A Minibinder Against a MarR Family Regulator, Mutant by Mutant

The target is a MarR family transcriptional regulator from Brucella anthropi, possibly one domain of the full protein. MarR proteins are bacterial DNA-binding regulators built around a winged helix-turn-helix fold.

Target sequence: MSTLTKQEMSRRRIILKDRLEESYFMRSHDFKPETAEVWMAIADGYYGGYTVNVSAIARKTKIDKATVSRHVERLLQRDIPMVTRHERGQDTILRLAQYDLLNPTTTEFFQLRYQAIIDHAEALRSLGV

The binder is a minibinder of 80 residues with four helices.

Starting design: MLEKLNKKEKKEYDELLPIFRKAAKEKGMTEKQAQGAAIIITFMKLGNGDEANELINEVLEEYGITRAQMQAMFRALEKR

Computed backbone of the complex, before any changes:
């Protein structure tokens, strides 16, 4: 790839910095990458207003169901649980803890990601994207 | 609100309270606010998340804790 333009190299660096910043944030709060992905899939379904179960998360993340269940258990066993688990017949339903507005880690994550997305979009636009 | 805690909740509350008393002194908050923070975290750890939200809002009001103050107490707990 020694023939890439400097402009394309700069564009790619913006994407990589975005991914690294998210990765550093998650690691600094004791989220392993796969556990964070499972939480985000649960949160996406919850904020989207639909029911979330282990099978749906496994399909969305392409992580096998047993491994998803292990990640859910890790989220439940944090000092302050990040999710709740509800049994409805034979289904296990996953939701976010309703009090997440008091969790400063969640608030900080989204605020930092909002700003990063805006900043990176502006940088890419200035580079002709 | 303390009198409504079951046996498990009272045990958790008693373990949390010293942490929040220390944080309250450092932040210029009251003993009542420290008690309220300990109750709120107890409900977050042991309660049903969907049903605990209204109880948490009642504790914030009754014990005079702003949302920002409660977030500060949450961070103090995480540092521990």
């Amino acid at each position: 790839m020694s023939t890439l333009t400097k402009q394309e190299m700069s564009r790619r660096r913006i994407i990589l910095k975005d991914r690294l910043e998210e990765s550093y944030f998650m690691r600094s709060h004791d989220f392993k990458p796969e556990t964070a992905e499972v939480w985000m899939a649960i949160a996406d379904g919850y904020y989207g207003g639909y029911t979330v179960n282990v099978s749906a998360i496994a399909r969305k993340t392409k992580i096998d169901k047993a491994t998803v269940s292990r990640h859910v258990e890790r989220l439940l066993q944090r000092d302050i649980p990040m999710v709740t688990r509800h049994e409805r017949g034979q289904d296990t339903i996953l939701r976010l803890a309703q009090y997440d507005l008091l969790n400063p880690t969640t608030t900080e994550f989204f605020q930092l990601r909002y700003q990063a997305i805006i900043d990176h979009a502006e940088a890419l636009r200035s580079l002709g994207v | 609100m303390l009198e409504k805690l079951n046996k498990k909740e009272k045990k958790e509350y008693d373990e949390l309270l010293p942490i929040f008393r220390k944080a309250a002194k450092e932040k210029g908050m009251t003993e009542k606010q420290a008690q309220g923070a300990a109750i709120i975290i107890t409900f977050m750890k042991l309660g049903n998340g969907d049903e605990a939200n209204e109880l948490i809002n009642e504790v914030l009001e009754e014990y005079g804790i702003t949302r920002a103050q409660m977030q500060a107490m949450f961070r103090a707990l995480e540092k521990r």

Every structure and every outcome below comes from computation; nothing was measured at the bench. For the starting design, the modelling could not settle how the binder sits on the target, so no contacts can be listed for it, and its residues can be placed only by helix. This design is the first reference. Each mutant is compared with the current reference, and a mutant predicted to be better takes its place.

1. The first mutant was Ile56Gln, a replacement in the binder's helix 3. It was predicted to bind worse, so the reference stayed as it was. Neither version had a reliable placement, so no contacts can be compared. Isoleucine is greasy and glutamine is polar, and a loss of hydrophobic surface is a plausible reason, though only an inference.

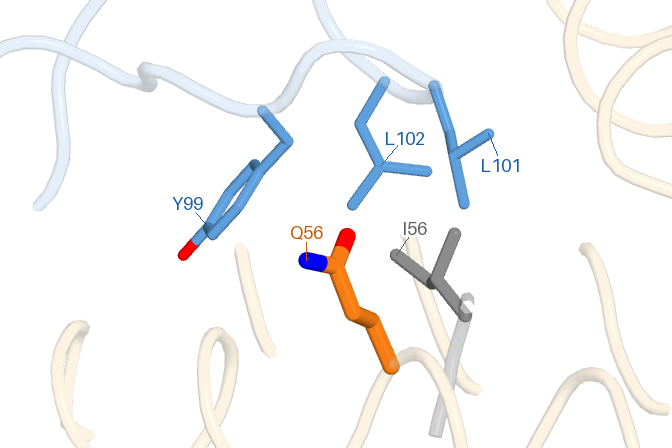
Ile56Gln in close-up, with the old side chain gray, the new one orange, and the target's Tyr99, Leu101 and Leu102 blue. Throughout, dashed lines are the polar contacts of just the one model drawn; the discussion ignores those that don't recur across predictions.

2. The next mutant was Ile41Val + Leu77Met, with one replacement in helix 2 and one in helix 4. The pair was predicted to be tolerated, with binding about the same, and the reference was kept. Both replacements exchange one hydrophobic side chain for another, which may be why so little changed. The placement was still uncertain, so contacts cannot test that idea.

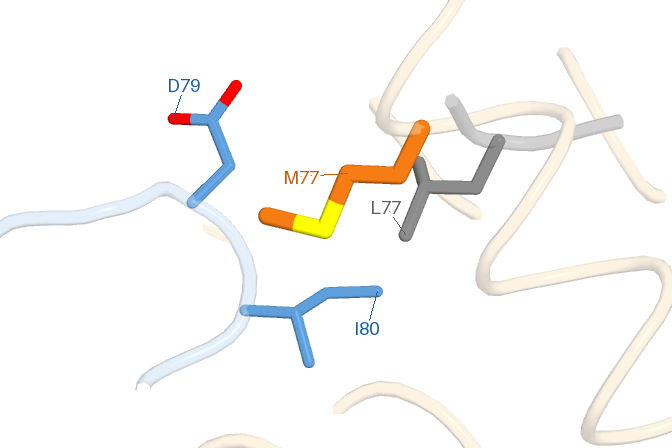
Leu77Met in close-up, with the target's Asp79 and Ile80.

3. Helix 4 then took four replacements at once: Arg67Ile + Gln71Ser + Arg75Trp + Glu78Gln. Together they were predicted to diminish binding, and the reference did not change. The set removed three charges and shortened one polar side chain. With no dependable placement before or after, the contacts do not explain the result, and no single replacement can be blamed.

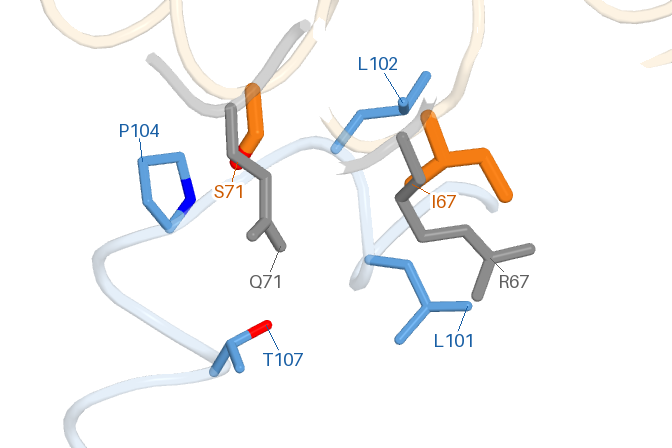
Gln71Ser and Arg67Ile in close-up, with the target's Leu101, Leu102, Pro104 and Thr107.

4. Ile41Tyr + Lys45Val + Met70His + Leu77Pro spread its replacements over helices 2 and 4. It was predicted to be a weaker binder than the reference, which was retained. Proline fits poorly inside a helix, so Leu77Pro may have disturbed helix 4. That remains a suspicion, because the four replacements were never separated and no contacts were resolved.

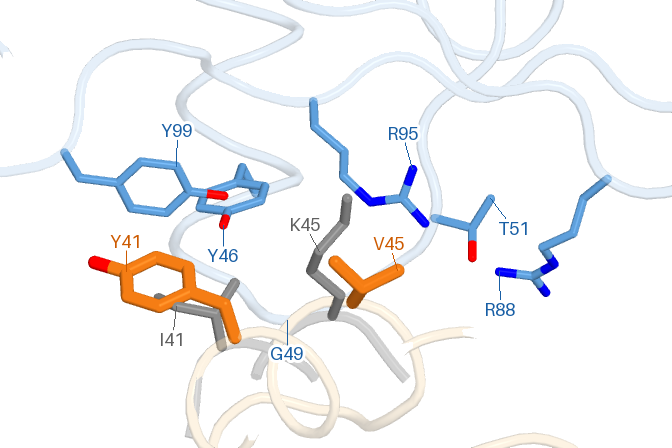
Lys45Val and Ile41Tyr, with the old binder laid onto the new pose and the target's Tyr46, Gly49, Thr51, Arg88, Arg95 and Tyr99 shown.

5. Met44Ala + Ala52Ile + Asn53Glu + Arg67Gln changed helix 2, helix 3 (twice) and helix 4. This mutant was predicted to bind better and became the new reference. It also had a placement clear enough to read. Ala44 lay against the target's Pro81 and Tyr99, Glu53 against its His86, and Gln67 against its Leu102, while Ile52 only brushed its Thr84. The old side chains had no resolved contacts for comparison, so the credit belongs to the group and cannot be divided.

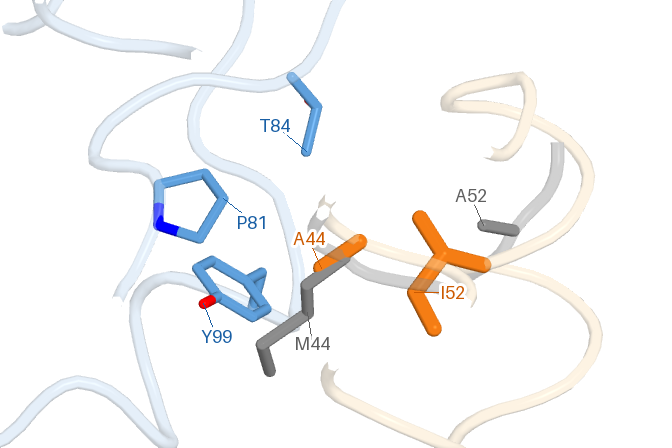
Met44Ala and Ala52Ile, with the old binder laid onto the new pose and the target's Pro81, Thr84 and Tyr99 shown.

6. Phe74Glu was a single replacement in helix 4. It was predicted to be damaging, and the reference stood. Phe74 had rested against the target's Ile80, Tyr99, Leu102, Asn103 and Pro104. Glu74 kept only Ile80 and Pro104. The likely reason is that a charged side chain is a poor substitute for an aromatic ring on a largely hydrophobic patch.

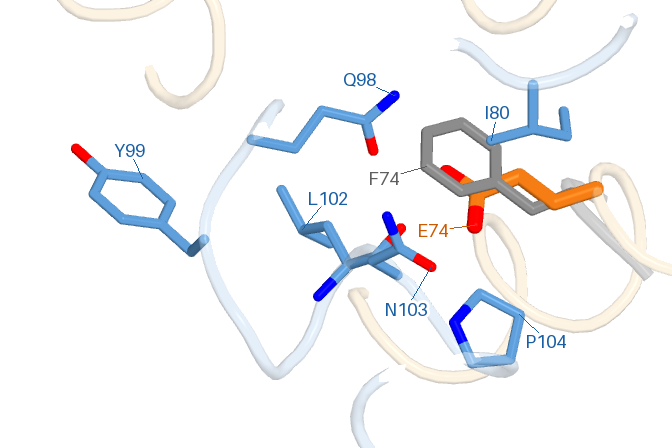
Phe74Glu in close-up, with the target's Ile80, Gln98, Tyr99, Leu102, Asn103 and Pro104.

7. Leu77Trp, also in helix 4, was predicted to bind worse, and the reference was unchanged. Leu77 had touched the target's Asp79. With Trp77 the modelling no longer gave a reliable placement, so its new contacts are unknown. Tryptophan is much bulkier than leucine, and it may simply not have fitted here.

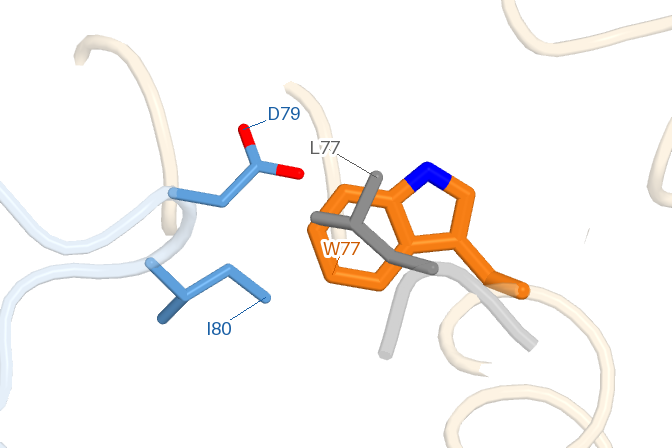
Leu77Trp in close-up, with the target's Asp79 and Ile80.

8. Asn57Asp, in helix 3, was predicted to boost binding and became the new reference. The local contacts do not explain this. Asn57 had made a hydrogen bond to the target's Gln98, whereas Asp57 scarcely reached it. Elsewhere, the binder's Ile41 came to rest on the target's Ile80 and its Gln71 gained a hydrogen bond to the target's Thr107, while Phe74 lost its contact with Asn103. Those gains may have outweighed the loss, but the link is uncertain.

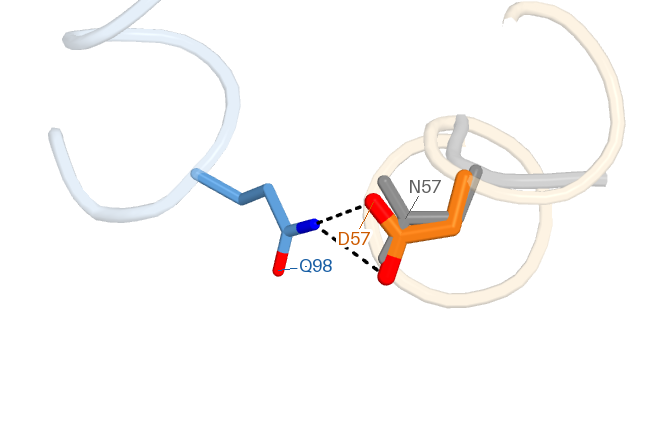
Asn57Asp in close-up, with the target's Gln98.

9. Thr30Ser + Ala44Met paired a loop replacement with one in helix 2. It was predicted to bind far worse, so the reference was kept. Residue 30 had no steady contact with the target in either version. Met44 still met the target's Pro81 and Tyr99, as Ala44 had, but contacts around it disappeared: Ile41 with Ile80, Gln71 with Pro104, and Leu77 with Asp79. One inference is that the larger side chain crowded its surroundings, although the two replacements were not tested apart.

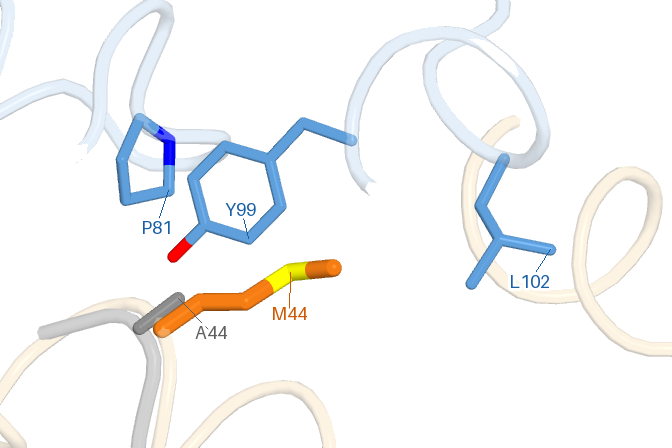
Ala44Met in close-up, with the target's Pro81, Tyr99 and Leu102.

10. Asn48Ser lies in the loop before helix 3. It was predicted to be a weaker binder, and the reference remained in place. Both asparagine and serine made only passing contact with the target's Arg85, so the site itself says little. Further off, Ile41 lost its contact with Ile80 and Gln71 lost its hydrogen bond to Thr107, while Phe74 regained Asn103. Why a loop replacement should have these effects is not clear from the contacts.

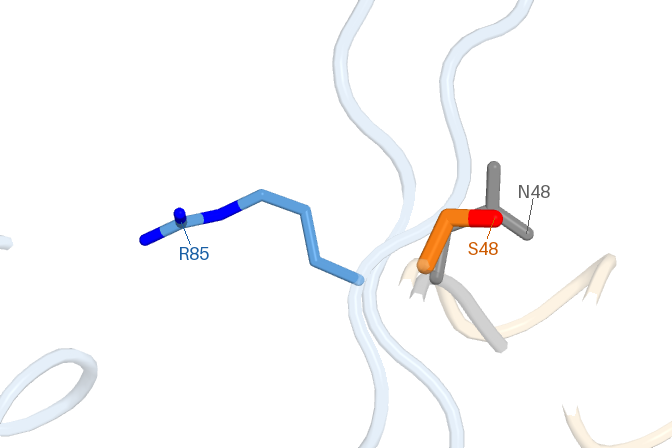
Asn48Ser in close-up, with the target's Arg85.

11. Glu12Lys, in helix 1, reversed a charge. It was predicted to be advantageous and became the new reference. Neither side chain steadily touched the target, so any benefit must be indirect. The binder's Lys45 gained a hydrogen bond to the backbone of the target's Arg78, Leu60 reached Leu102, and Gln71 reached Asn103. In exchange, Ile41 and Leu77 lost Ile80, and Ile56 lost Tyr99. With contacts both won and lost, the cause stays open.

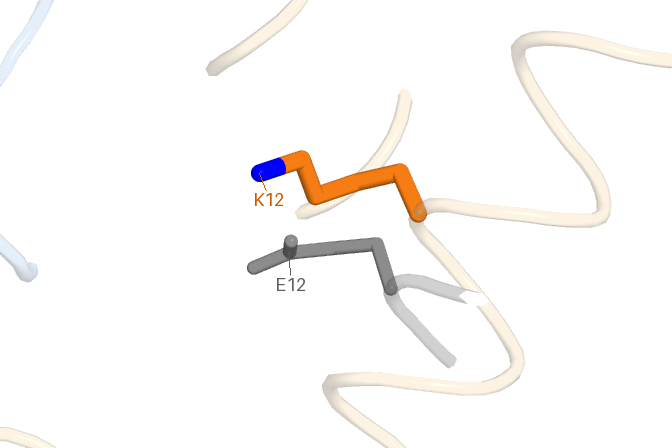
Glu12Lys in close-up, with no target residue near enough to be drawn.

12. Leu77Met was tried again, this time alone and on the newer reference. It was predicted to be tolerated, with no real change in binding, and the reference was kept. Leu77 had touched the target's Asp79, and Met77 touched both Asp79 and Ile80. Ile41 also recovered Ile80, but Leu60 lost Leu102. The two side chains are both hydrophobic and similar in size, which fits the neutral result.

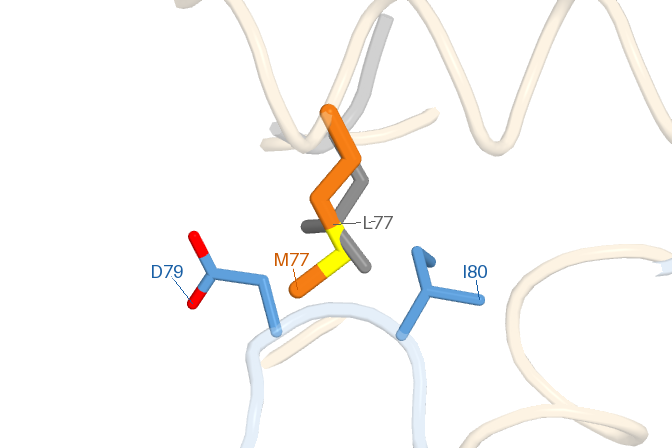
Leu77Met in close-up, with the target's Asp79 and Ile80.

13. Ala68Glu, in helix 4, was predicted to leave binding about the same, so the reference did not change. Neither alanine nor glutamate had steady contact with the target. A position that does not meet the target can plausibly accept even a charged side chain.

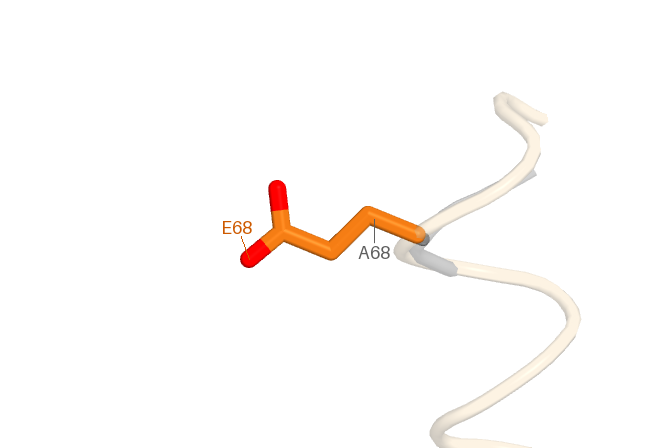
Ala68Glu in close-up, with no target residue near enough to be drawn.

14. Ala44Ile + Glu53Arg changed helices 2 and 3. It was predicted to be far worse for binding, and the reference was retained. Glu53 had formed a salt bridge with the target's Arg95 and rested on His86 and Ala97. Arg53 instead lay against Gln98, with its backbone hydrogen-bonded there. Ile44 kept Tyr99 but lost Pro81. The whole pose shifted, and Lys45 and Gly49 lost their hydrogen bonds to the target. Placing an arginine where the glutamate had paired with Arg95 probably hurt, since like charges repel, but the share of each replacement is unknown.

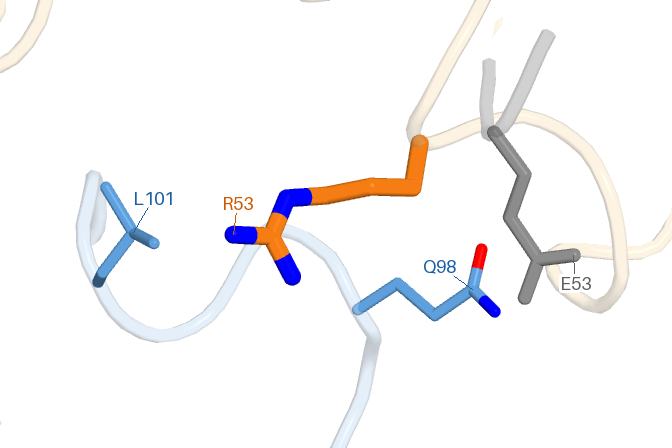
Glu53Arg, with the old binder laid onto the new pose and the target's Gln98 and Leu101 shown.

15. Glu53Trp tested helix 3 at the same position, alone. It was predicted to diminish binding, leaving the reference in place. Trp53 lay against the target's Tyr46 and Arg95, but the salt bridge with Arg95 and the contacts with His86 and Ala97 were gone. The binder's Asp50 also lost its salt bridge with the target's Arg88. Tryptophan offers bulk but no negative charge, which probably matters beside these arginines.

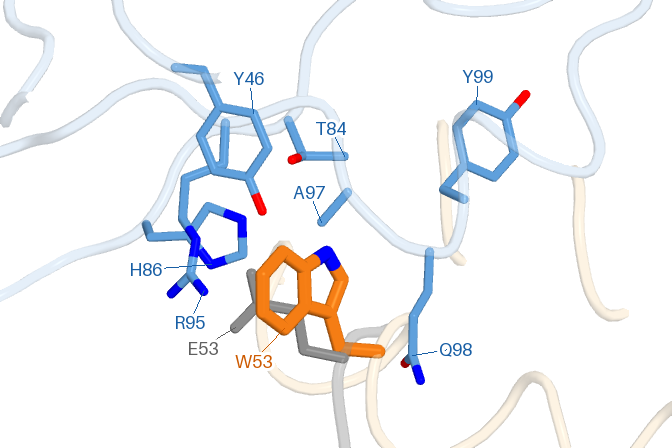
Glu53Trp in close-up, with the target's Tyr46, Thr84, His86, Arg95, Ala97, Gln98 and Tyr99.

16. Glu53Arg + Leu60Gly + Gln67Tyr + Phe74Met altered helices 3 and 4 together. It was predicted to bind far worse, and the reference stood. In the reference, Glu53 held Arg95, Leu60 and Gln67 both touched Leu102, and Phe74 covered Ile80, Leu102 and Pro104. The mutant had no reliable placement, so the fate of these contacts is unknown. Losing the negative charge at position 53 may have contributed, but the four replacements cannot be told apart.

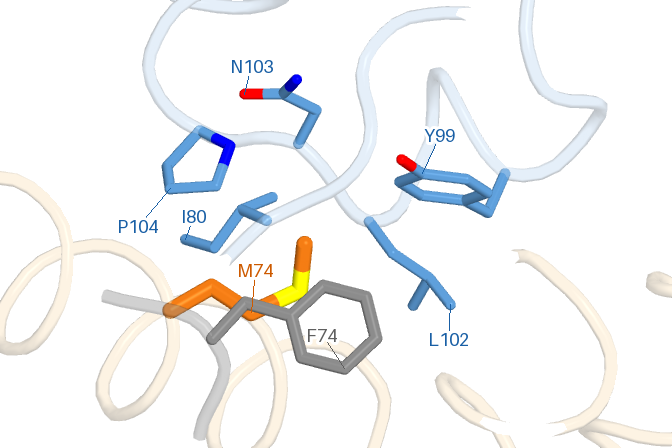
Phe74Met in close-up, with the target's Ile80, Tyr99, Leu102, Asn103 and Pro104.

17. Glu9Gln + Ala38Ser changed helix 1 and helix 2. It was predicted to be a stronger binder and became the new reference. Neither position had steady contact with the target before or after. Glutamine removes a charge and serine adds a small polar group, but the contacts do not show why this helped, or which replacement mattered.

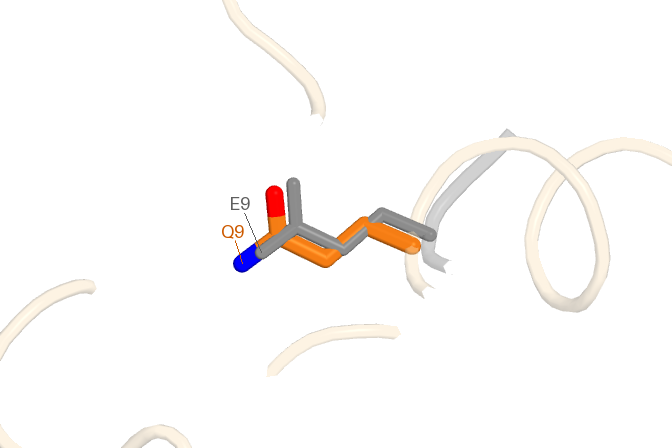
Glu9Gln in close-up, with no target residue near enough to be drawn.

This last reference is the best design overall, and it was predicted to bind far better than the starting design. It carries Glu9Gln, Glu12Lys, Ala38Ser, Met44Ala, Ala52Ile, Asn53Glu, Asn57Asp and Arg67Gln, and its modelled interface is confident.

Final design: MLEKLNKKQKKKYDELLPIFRKAAKEKGMTEKQAQGASIIITFAKLGNGDEIEELIDEVLEEYGITQAQMQAMFRALEKR

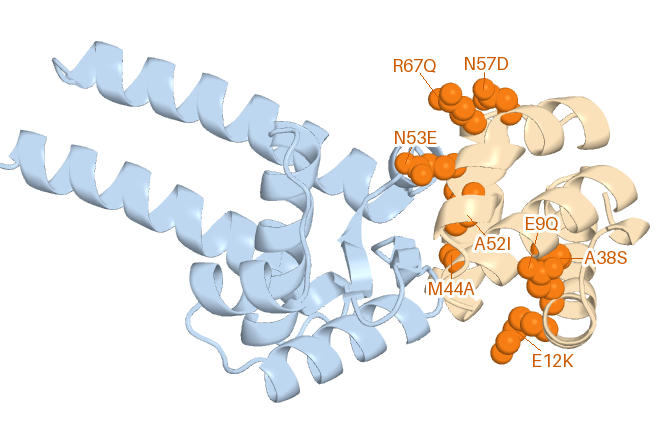
The whole final complex, with the target pale blue, the binder pale orange, and the side chains that differ from the start as orange spheres.

What does this target want from a binder? The predictions favor a hydrophobic stretch of helix 4 facing the target's Ile80, Tyr99, Leu102 and Pro104. Phe74 is its centre: glutamate there was predicted to be damaging, and methionine appeared only within a failing group. Nearby, Gln71 combines contact with Leu102, Asn103 and Pro104 with hydrogen bonds to Thr107 and the backbone of Leu101. Position 77 favors a medium-sized hydrophobic side chain, either leucine or methionine, and not tryptophan.

Helix 3 should offer negative charge to the target's basic strands. Glu53 pairs with Arg95 and Asp50 with Arg88. Tryptophan alone at position 53 was predicted to be worse, and both mutants with arginine there were far worse, though each carried other replacements. Ile56 meets Gln98 and Leu102 in the final model, and the early loss seen with glutamine supports keeping it hydrophobic.

In helix 2, a small side chain at position 44 seems to suit Pro81 and Tyr99. Methionine and isoleucine both appeared in mutants predicted to be far worse, but never alone, so this advice is tentative. Lys45 adds hydrogen bonds to Gln77 and the backbone of Arg78, and is worth keeping.

Finally, positions away from the interface still deserve testing. Some replacements there were predicted to help and another to be neutral, for reasons the contacts do not reveal.